Side-chain swaps in a nanobody against a DUF3572 protein

The target is a DUF3572 domain-containing protein from Rhodospirillum rubrum.

Target sequence: MAPRSSLTPPDAAQALALRALTEIAGDDDLLGRFLVQTGCGPDALRRRITDPAFLGAVLDFILESDATVTRIALALDVPPGRLATARSLLPGATPEGSP

Starting nanobody, numbered sequentially along the chain: QVQLQESGGGLVQAGGSLRLSCAASGTTSNINLFGWYRQAPGKERELVAGIARIGIASYADSVKSRFTISRDNAKNTVYLQMNSLKPEDTAVYYCAARVSGRDQKTYWGQGTQVTVSS

All structures and binding effects here are computed rather than measured, so experiments might show something different.

Q: Would S58Y hurt how this binder sticks to the target?

A: Yes, it's predicted to hurt. Ser58, in the binder's CDR2, rests against target Leu18 and Arg19 and hydrogen-bonds to Thr22. Tyrosine touches Arg19 and Thr22 but loses both Leu18 and the hydrogen bond, suggesting that its ring fits poorly. The starting design remains the parent sequence, meaning the best so far, on which each trial builds.

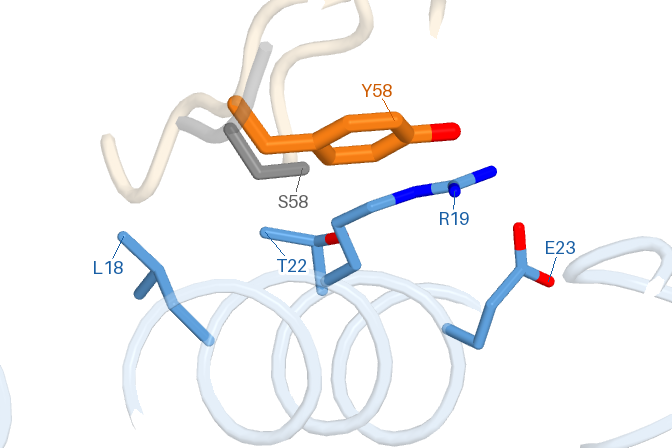
S58Y beside target Leu18, Arg19 and Thr22, with the old side chain gray, the new one orange and target residues blue. Only one of the repeated predictions is pictured each time, with dashes for its possible hydrogen bonds; the description keeps to bonds found in a majority of the models.

Q: Is the A52F variant predicted to be a stronger or weaker binder than the parent sequence?

A: Much weaker, by prediction. Ala52 in CDR2 sits against target Ala25, and with phenylalanine no reliable complex emerges. Two alanines meeting probably leave no space for a ring.

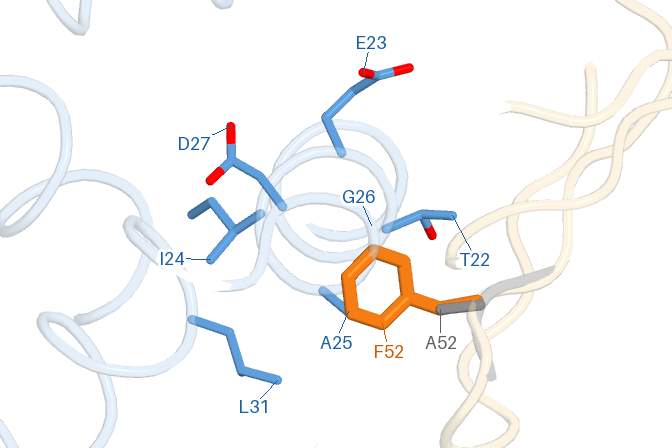
A52F overlaid on the earlier pose, near target Thr22, Ala25 and Gly26.

Q: Assess whether the R98L variant is predicted to gain or lose affinity for the target.

A: Likely to lose a great deal. Arg98 in CDR3 forms a salt bridge with target Glu23, although it also lies near the like-charged Arg71. Leucine cannot make that bridge, and the variant has no convincing placement. The attraction apparently outweighs any repulsion.

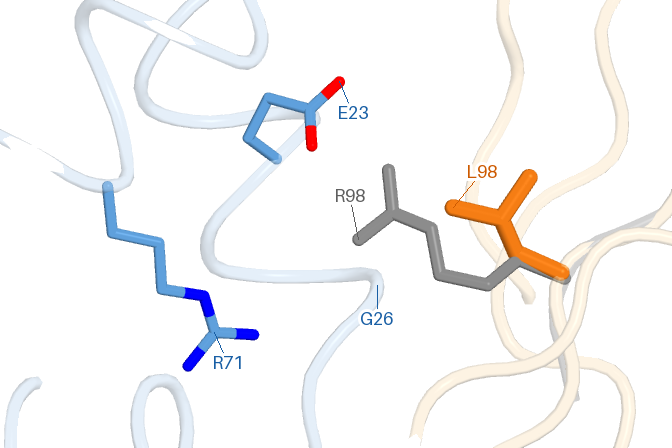
R98L overlaid on the earlier pose, near target Glu23, Gly26 and Arg71.

Q: Is the A57L variant expected to keep, gain or lose binding?

A: It is expected to lose binding heavily. Ala57 in CDR2 only grazes target Leu18 and Thr22, yet leucine leaves the binding mode uncertain. Such light contacts don't explain the loss, though crowding is possible.

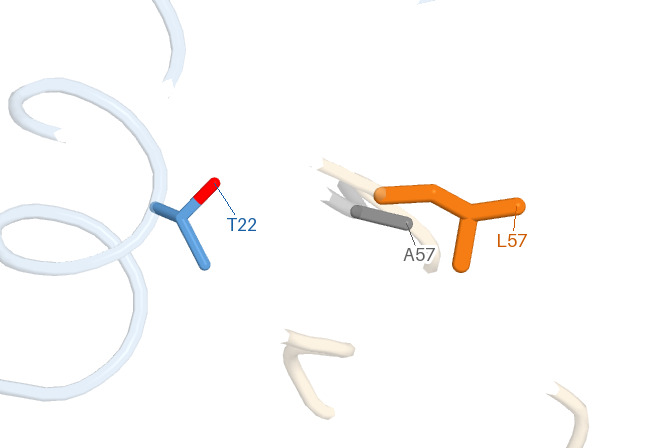
A57L beside target Thr22.

Q: How would you describe the predicted impact of S58N on binding?

A: Negative, most likely. Asparagine keeps serine's contacts with target Leu18 and Arg19 and still hydrogen-bonds to Thr22, but binder Ile56 loses touch with target Arg46. The larger side chain may nudge CDR2 out of position.

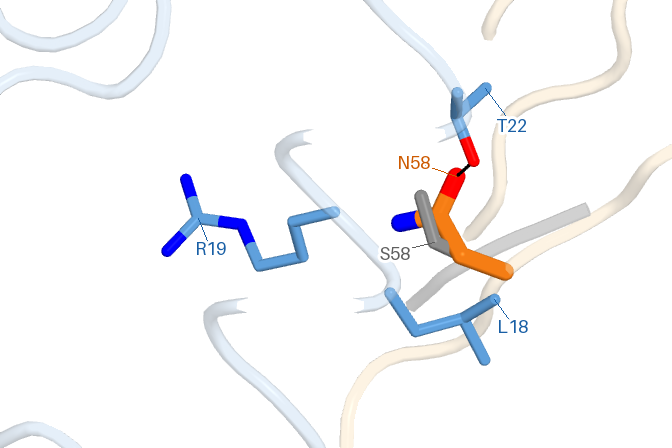
S58N beside target Leu18, Arg19 and Thr22.

Q: Would K105T hurt the binder's hold on the target?

A: No, it is expected to have no real effect. Neither lysine nor threonine at this CDR3 position makes lasting contact with the target. The parent sequence stays as it is.

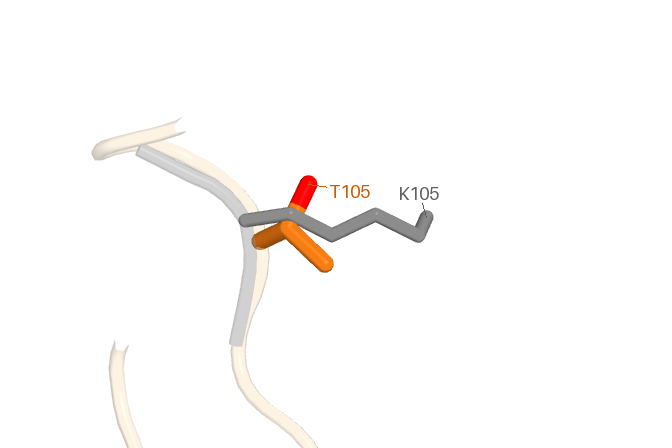
K105T, with no target residue near enough to draw.

Q: As modelled, does A52Q make a stronger or weaker binder than the parent sequence?

A: Far weaker, the prediction says. Alanine's fit against target Ala25 gives way to a complex that cannot be placed with confidence. Glutamine and phenylalanine differ chemically but are both much larger than alanine, which points to size.

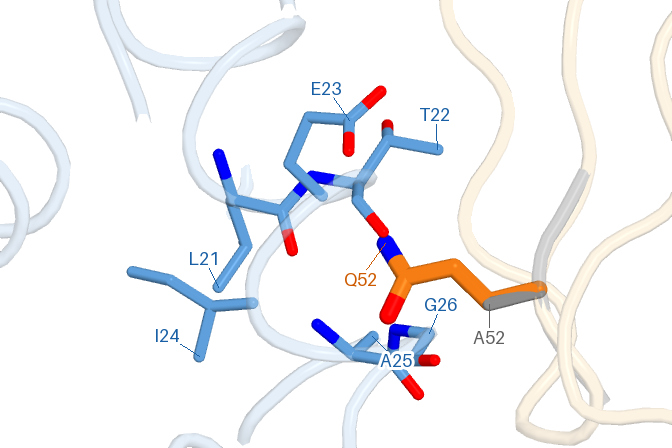
A52Q overlaid on the earlier pose, near target Leu21, Thr22 and Ala25.

Q: Is the L33W variant expected to gain or lose affinity?

A: It is expected to lose affinity. Leu33 in CDR1 brushes target Thr22, Glu23 and Gly26. Tryptophan presses more firmly on Thr22, but binder Ile56 again parts from target Arg46. Extra bulk in one loop may unsettle another.

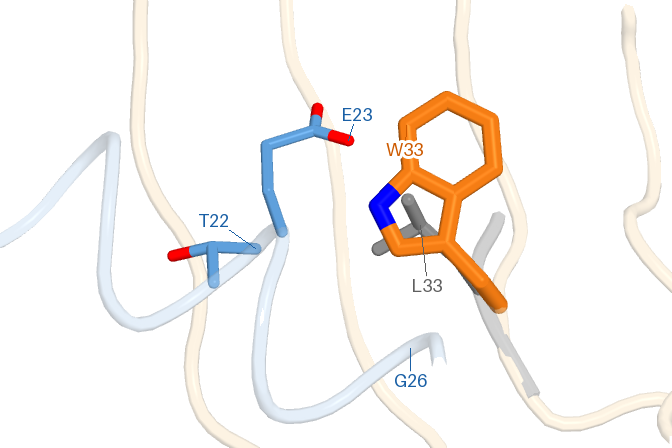
L33W beside target Thr22, Glu23 and Gly26.

Q: Should we expect the R98Y variant to keep, gain or lose binding?

A: Expect a large loss. Tyrosine can form hydrogen bonds, but it lacks the positive charge that pairs arginine with target Glu23, and no dependable bound arrangement appears. Polarity alone seems insufficient.

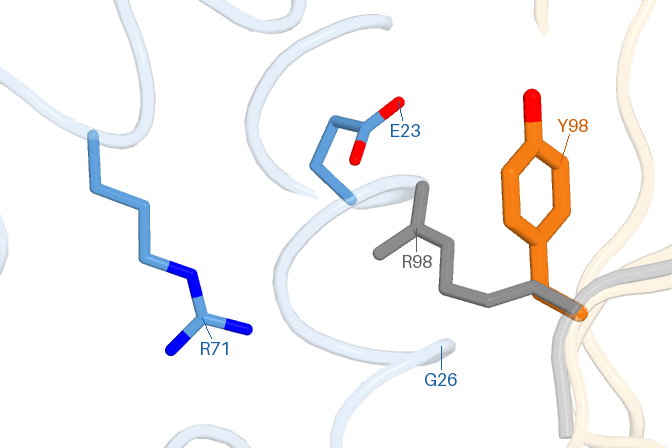
R98Y overlaid on the earlier pose, near target Glu23, Gly26 and Arg71.

Q: What impact is S58Q predicted to have on binding?

A: Strongly negative, most likely. Where serine lies against target Leu18, Arg19 and Thr22, glutamine yields no trustworthy interface. It is probably too long for this spot on the helix.

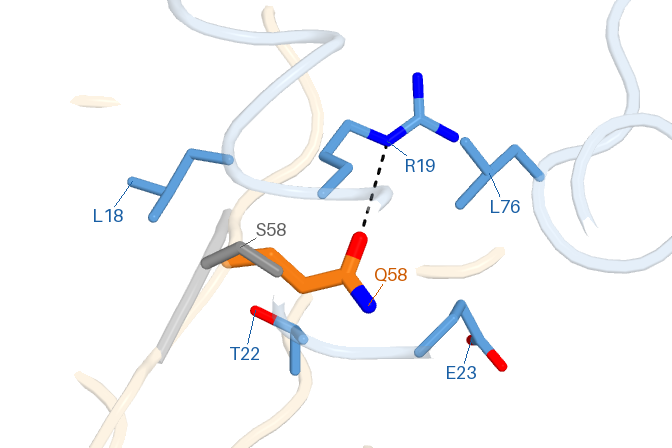
S58Q near target Leu18, Arg19, Thr22 and Glu23.

Q: Would G50S hurt how the nanobody sticks to the target?

A: No, it's predicted to help, actually. Serine at this CDR2 position only skims target Thr22, as glycine does, but binder Leu33 now settles against target Gly26. The benefit may be indirect, perhaps because serine is less flexible and steadies its neighbors. G50S joins the parent sequence.

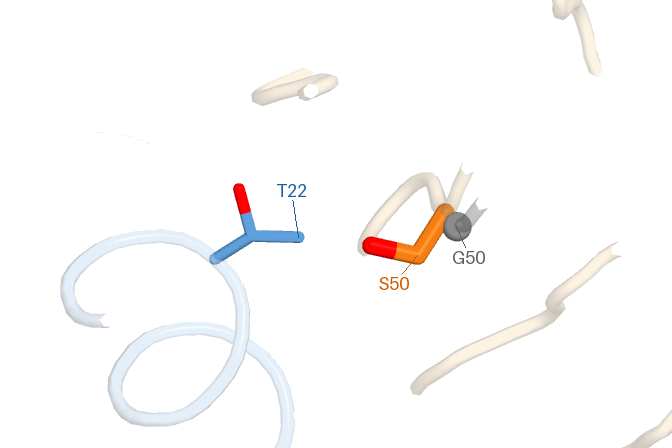
G50S beside target Thr22.

Q: Is the N32G variant predicted to be stronger or weaker than this new parent sequence?

A: Stronger, as modelled. Asn32 in CDR1 leans on target Gly26 and hydrogen-bonds to Asp28. Glycine gives up that bond and only brushes Ala25 and Gly26, but binder Ser100 gains a hydrogen bond to the backbone of target Asp28. Removing the side chain may let CDR3 approach this target loop. The parent sequence now carries G50S/N32G.

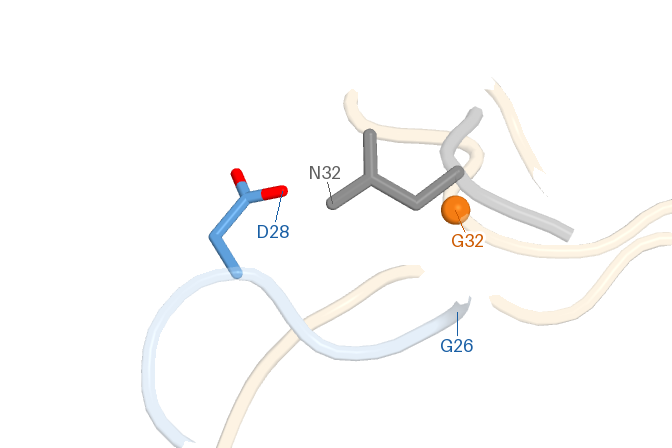
N32G beside target Gly26 and Asp28.

Q: Assess whether S58G is predicted to raise or lower affinity.

A: It is predicted to lower it. Glycine hydrogen-bonds to target Thr22 through its backbone but loses serine's packing against Leu18 and Arg19. Binder Ile56 also loses target Ala25 and Arg46. A residue here can apparently be too small as well as too large.

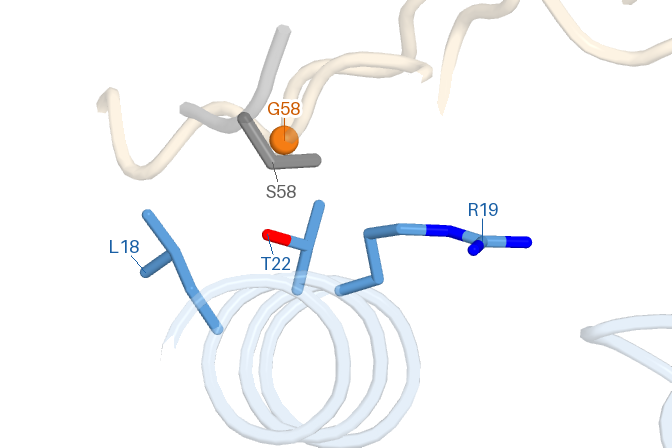
S58G beside target Leu18, Arg19 and Thr22.

Q: Could you tell me whether the I54D variant is expected to keep, gain or lose binding?

A: Likely to lose much of it. Ile54 in CDR2 nestles against target Ala25 and Leu31, with a backbone hydrogen bond to Arg46. Aspartate gives no credible complex, presumably because burying a charge on this nonpolar patch is costly, even with an arginine nearby.

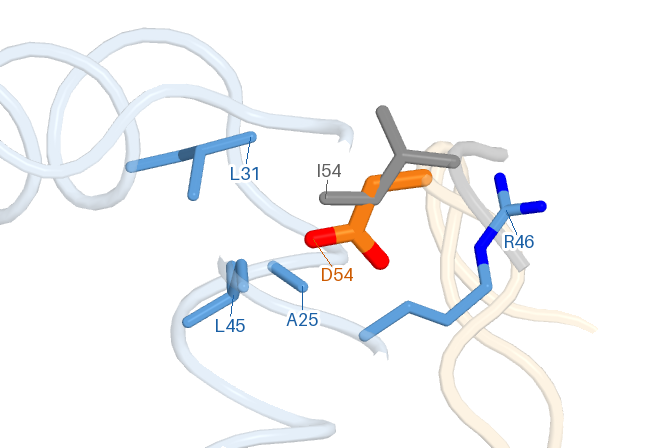
I54D overlaid on the earlier pose, near target Ala25, Leu31, Leu45 and Arg46.

Q: How would you describe the computed effect of S58D on binding?

A: Very negative, most likely. Aspartate touches target Arg19 and Thr22 but forms no salt bridge, and it loses serine's Leu18 contact and hydrogen bond to Thr22. It may pay the cost of shedding water without getting a charge pair in return.

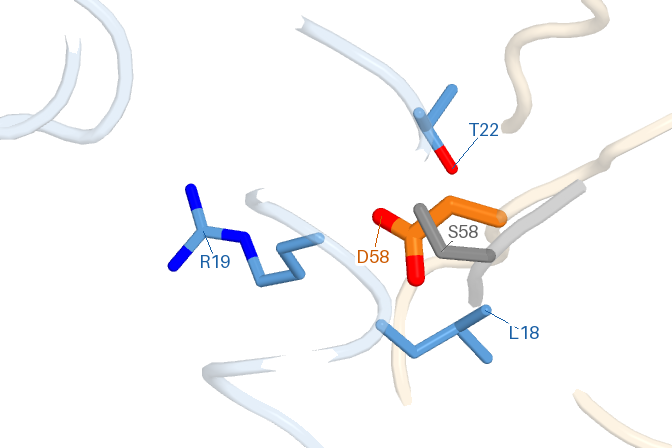
S58D beside target Leu18, Arg19 and Thr22.

Q: Would G101T hurt the binder's grip on the target?

A: No, it is expected to help. Gly101 in CDR3 hardly reaches target Asp27. Threonine fits against Glu23 and Gly26 and hydrogen-bonds to the backbones of all three, as well as to target Arg71. Its own backbone also bonds to Gly26 and Arg71.

There is a price: binder Leu33 loses its packing with target Gly26, and binder Ile56 with target Thr22 and Ala25. The new polar network at the helix end seems to outweigh this, and the parent sequence becomes G50S/N32G/G101T.

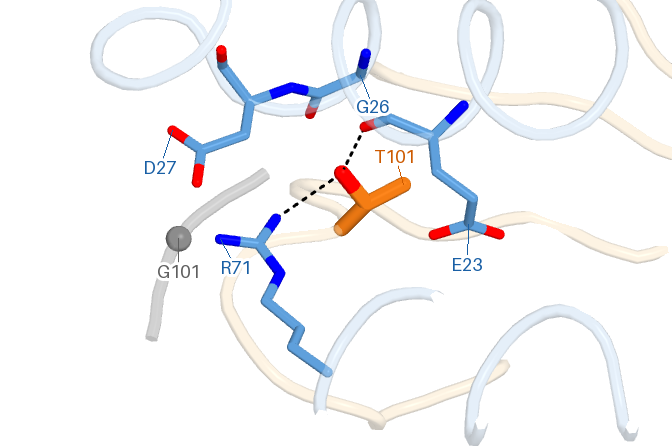
G101T with the old binder overlaid on the new pose, near target Glu23, Gly26, Asp27 and Arg71.

Q: On this updated parent sequence, is S58G expected to give a stronger or weaker binder?

A: Much weaker, by prediction. Ser58 no longer hydrogen-bonds to target Thr22 but still rests on Leu18 and Arg19, while glycine makes only glancing contact with Arg19 and Thr22. Serine's packing therefore seems valuable in itself.

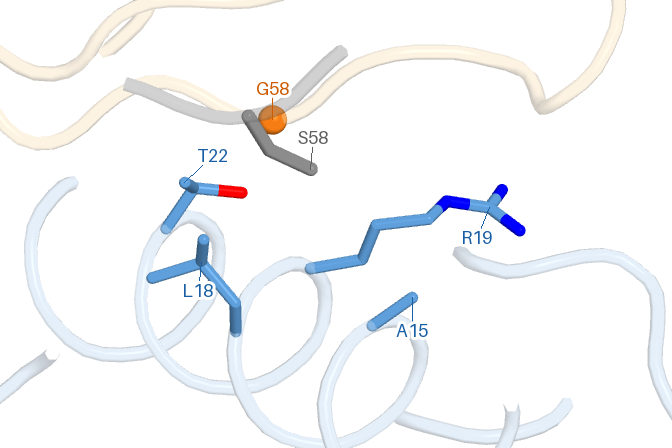
S58G near target Ala15, Leu18, Arg19 and Thr22.

Q: Is the L33R variant predicted to gain or lose affinity for the target?

A: Likely to lose a lot. Leu33 now sits against target Thr22, and arginine leaves the complex poorly defined despite the nearby Glu23. As with tryptophan, the side chain may simply be too big.

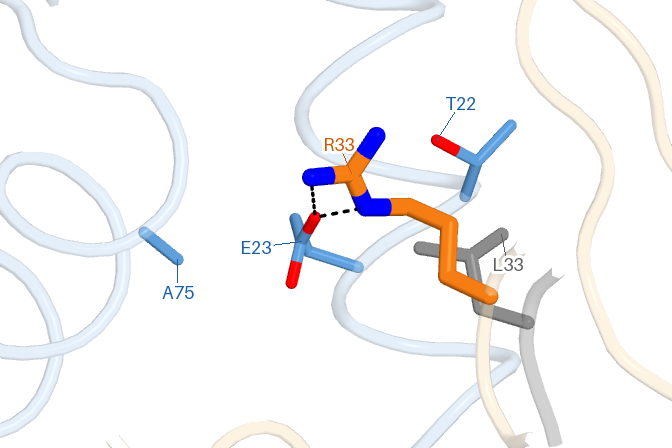
L33R near target Thr22, Glu23 and Ala75.

Q: With Thr101 in place, is the R98Y variant expected to keep, gain or lose binding?

A: It is again expected to lose binding heavily. The swap removes the salt bridge to target Glu23, and no reliable binding mode is found. The added hydrogen bonds in CDR3 apparently cannot replace that charge pair.

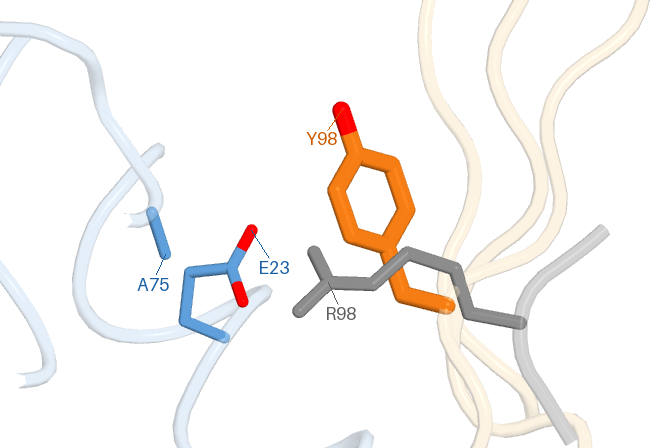
R98Y near target Glu23 and Ala75.

The best design overall is G50S/N32G/G101T, predicted to bind far better than the start, with a confidently modelled interface.

Final sequence: QVQLQESGGGLVQAGGSLRLSCAASGTTSNIGLFGWYRQAPGKERELVASIARIGIASYADSVKSRFTISRDNAKNTVYLQMNSLKPEDTAVYYCAARVSTRDQKTYWGQGTQVTVSS

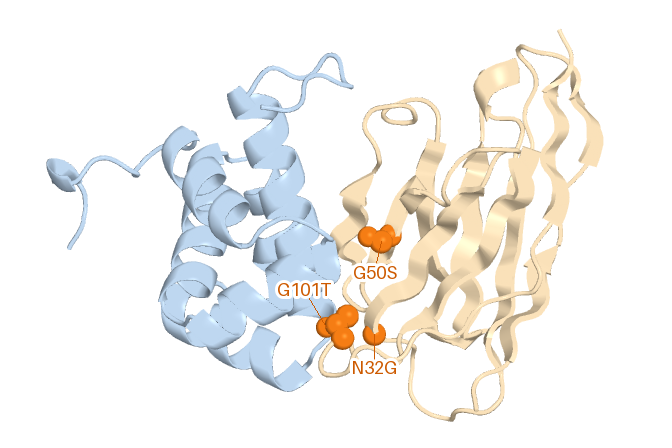
The whole final complex, with the target pale blue, the binder pale orange and the side chains that differ from the start as orange spheres.

Against this target, the predictions favor a close-fitting CDR2 and a polar anchor in CDR3. In CDR2, that means a tiny Ala52 against target Ala25, a nonpolar Ile54 against Ala25 and Leu31, a small Ala57, and Ser58 against Leu18 and Arg19, where serine beats every replacement tried. In CDR3, it means a positive Arg98 for target Glu23 and a compact hydrogen-bonding Thr101 for the backbone around Gly26 and for Arg71. Binder Ser50 and Gly32 appear to help indirectly, and a moderately sized Leu33 suits target Thr22.

The final model also places binder Ile56 against target Leu21, Leu45 and Arg46, binder Asp61 against target Leu7, and binder Arg53 in a salt bridge with target Asp28, though no trial swaps these positions. The predictions argue against added bulk at binder positions 33, 52, 57 and 58, aspartate at 54 or 58, glycine at 58, and giving up the positive charge at 98.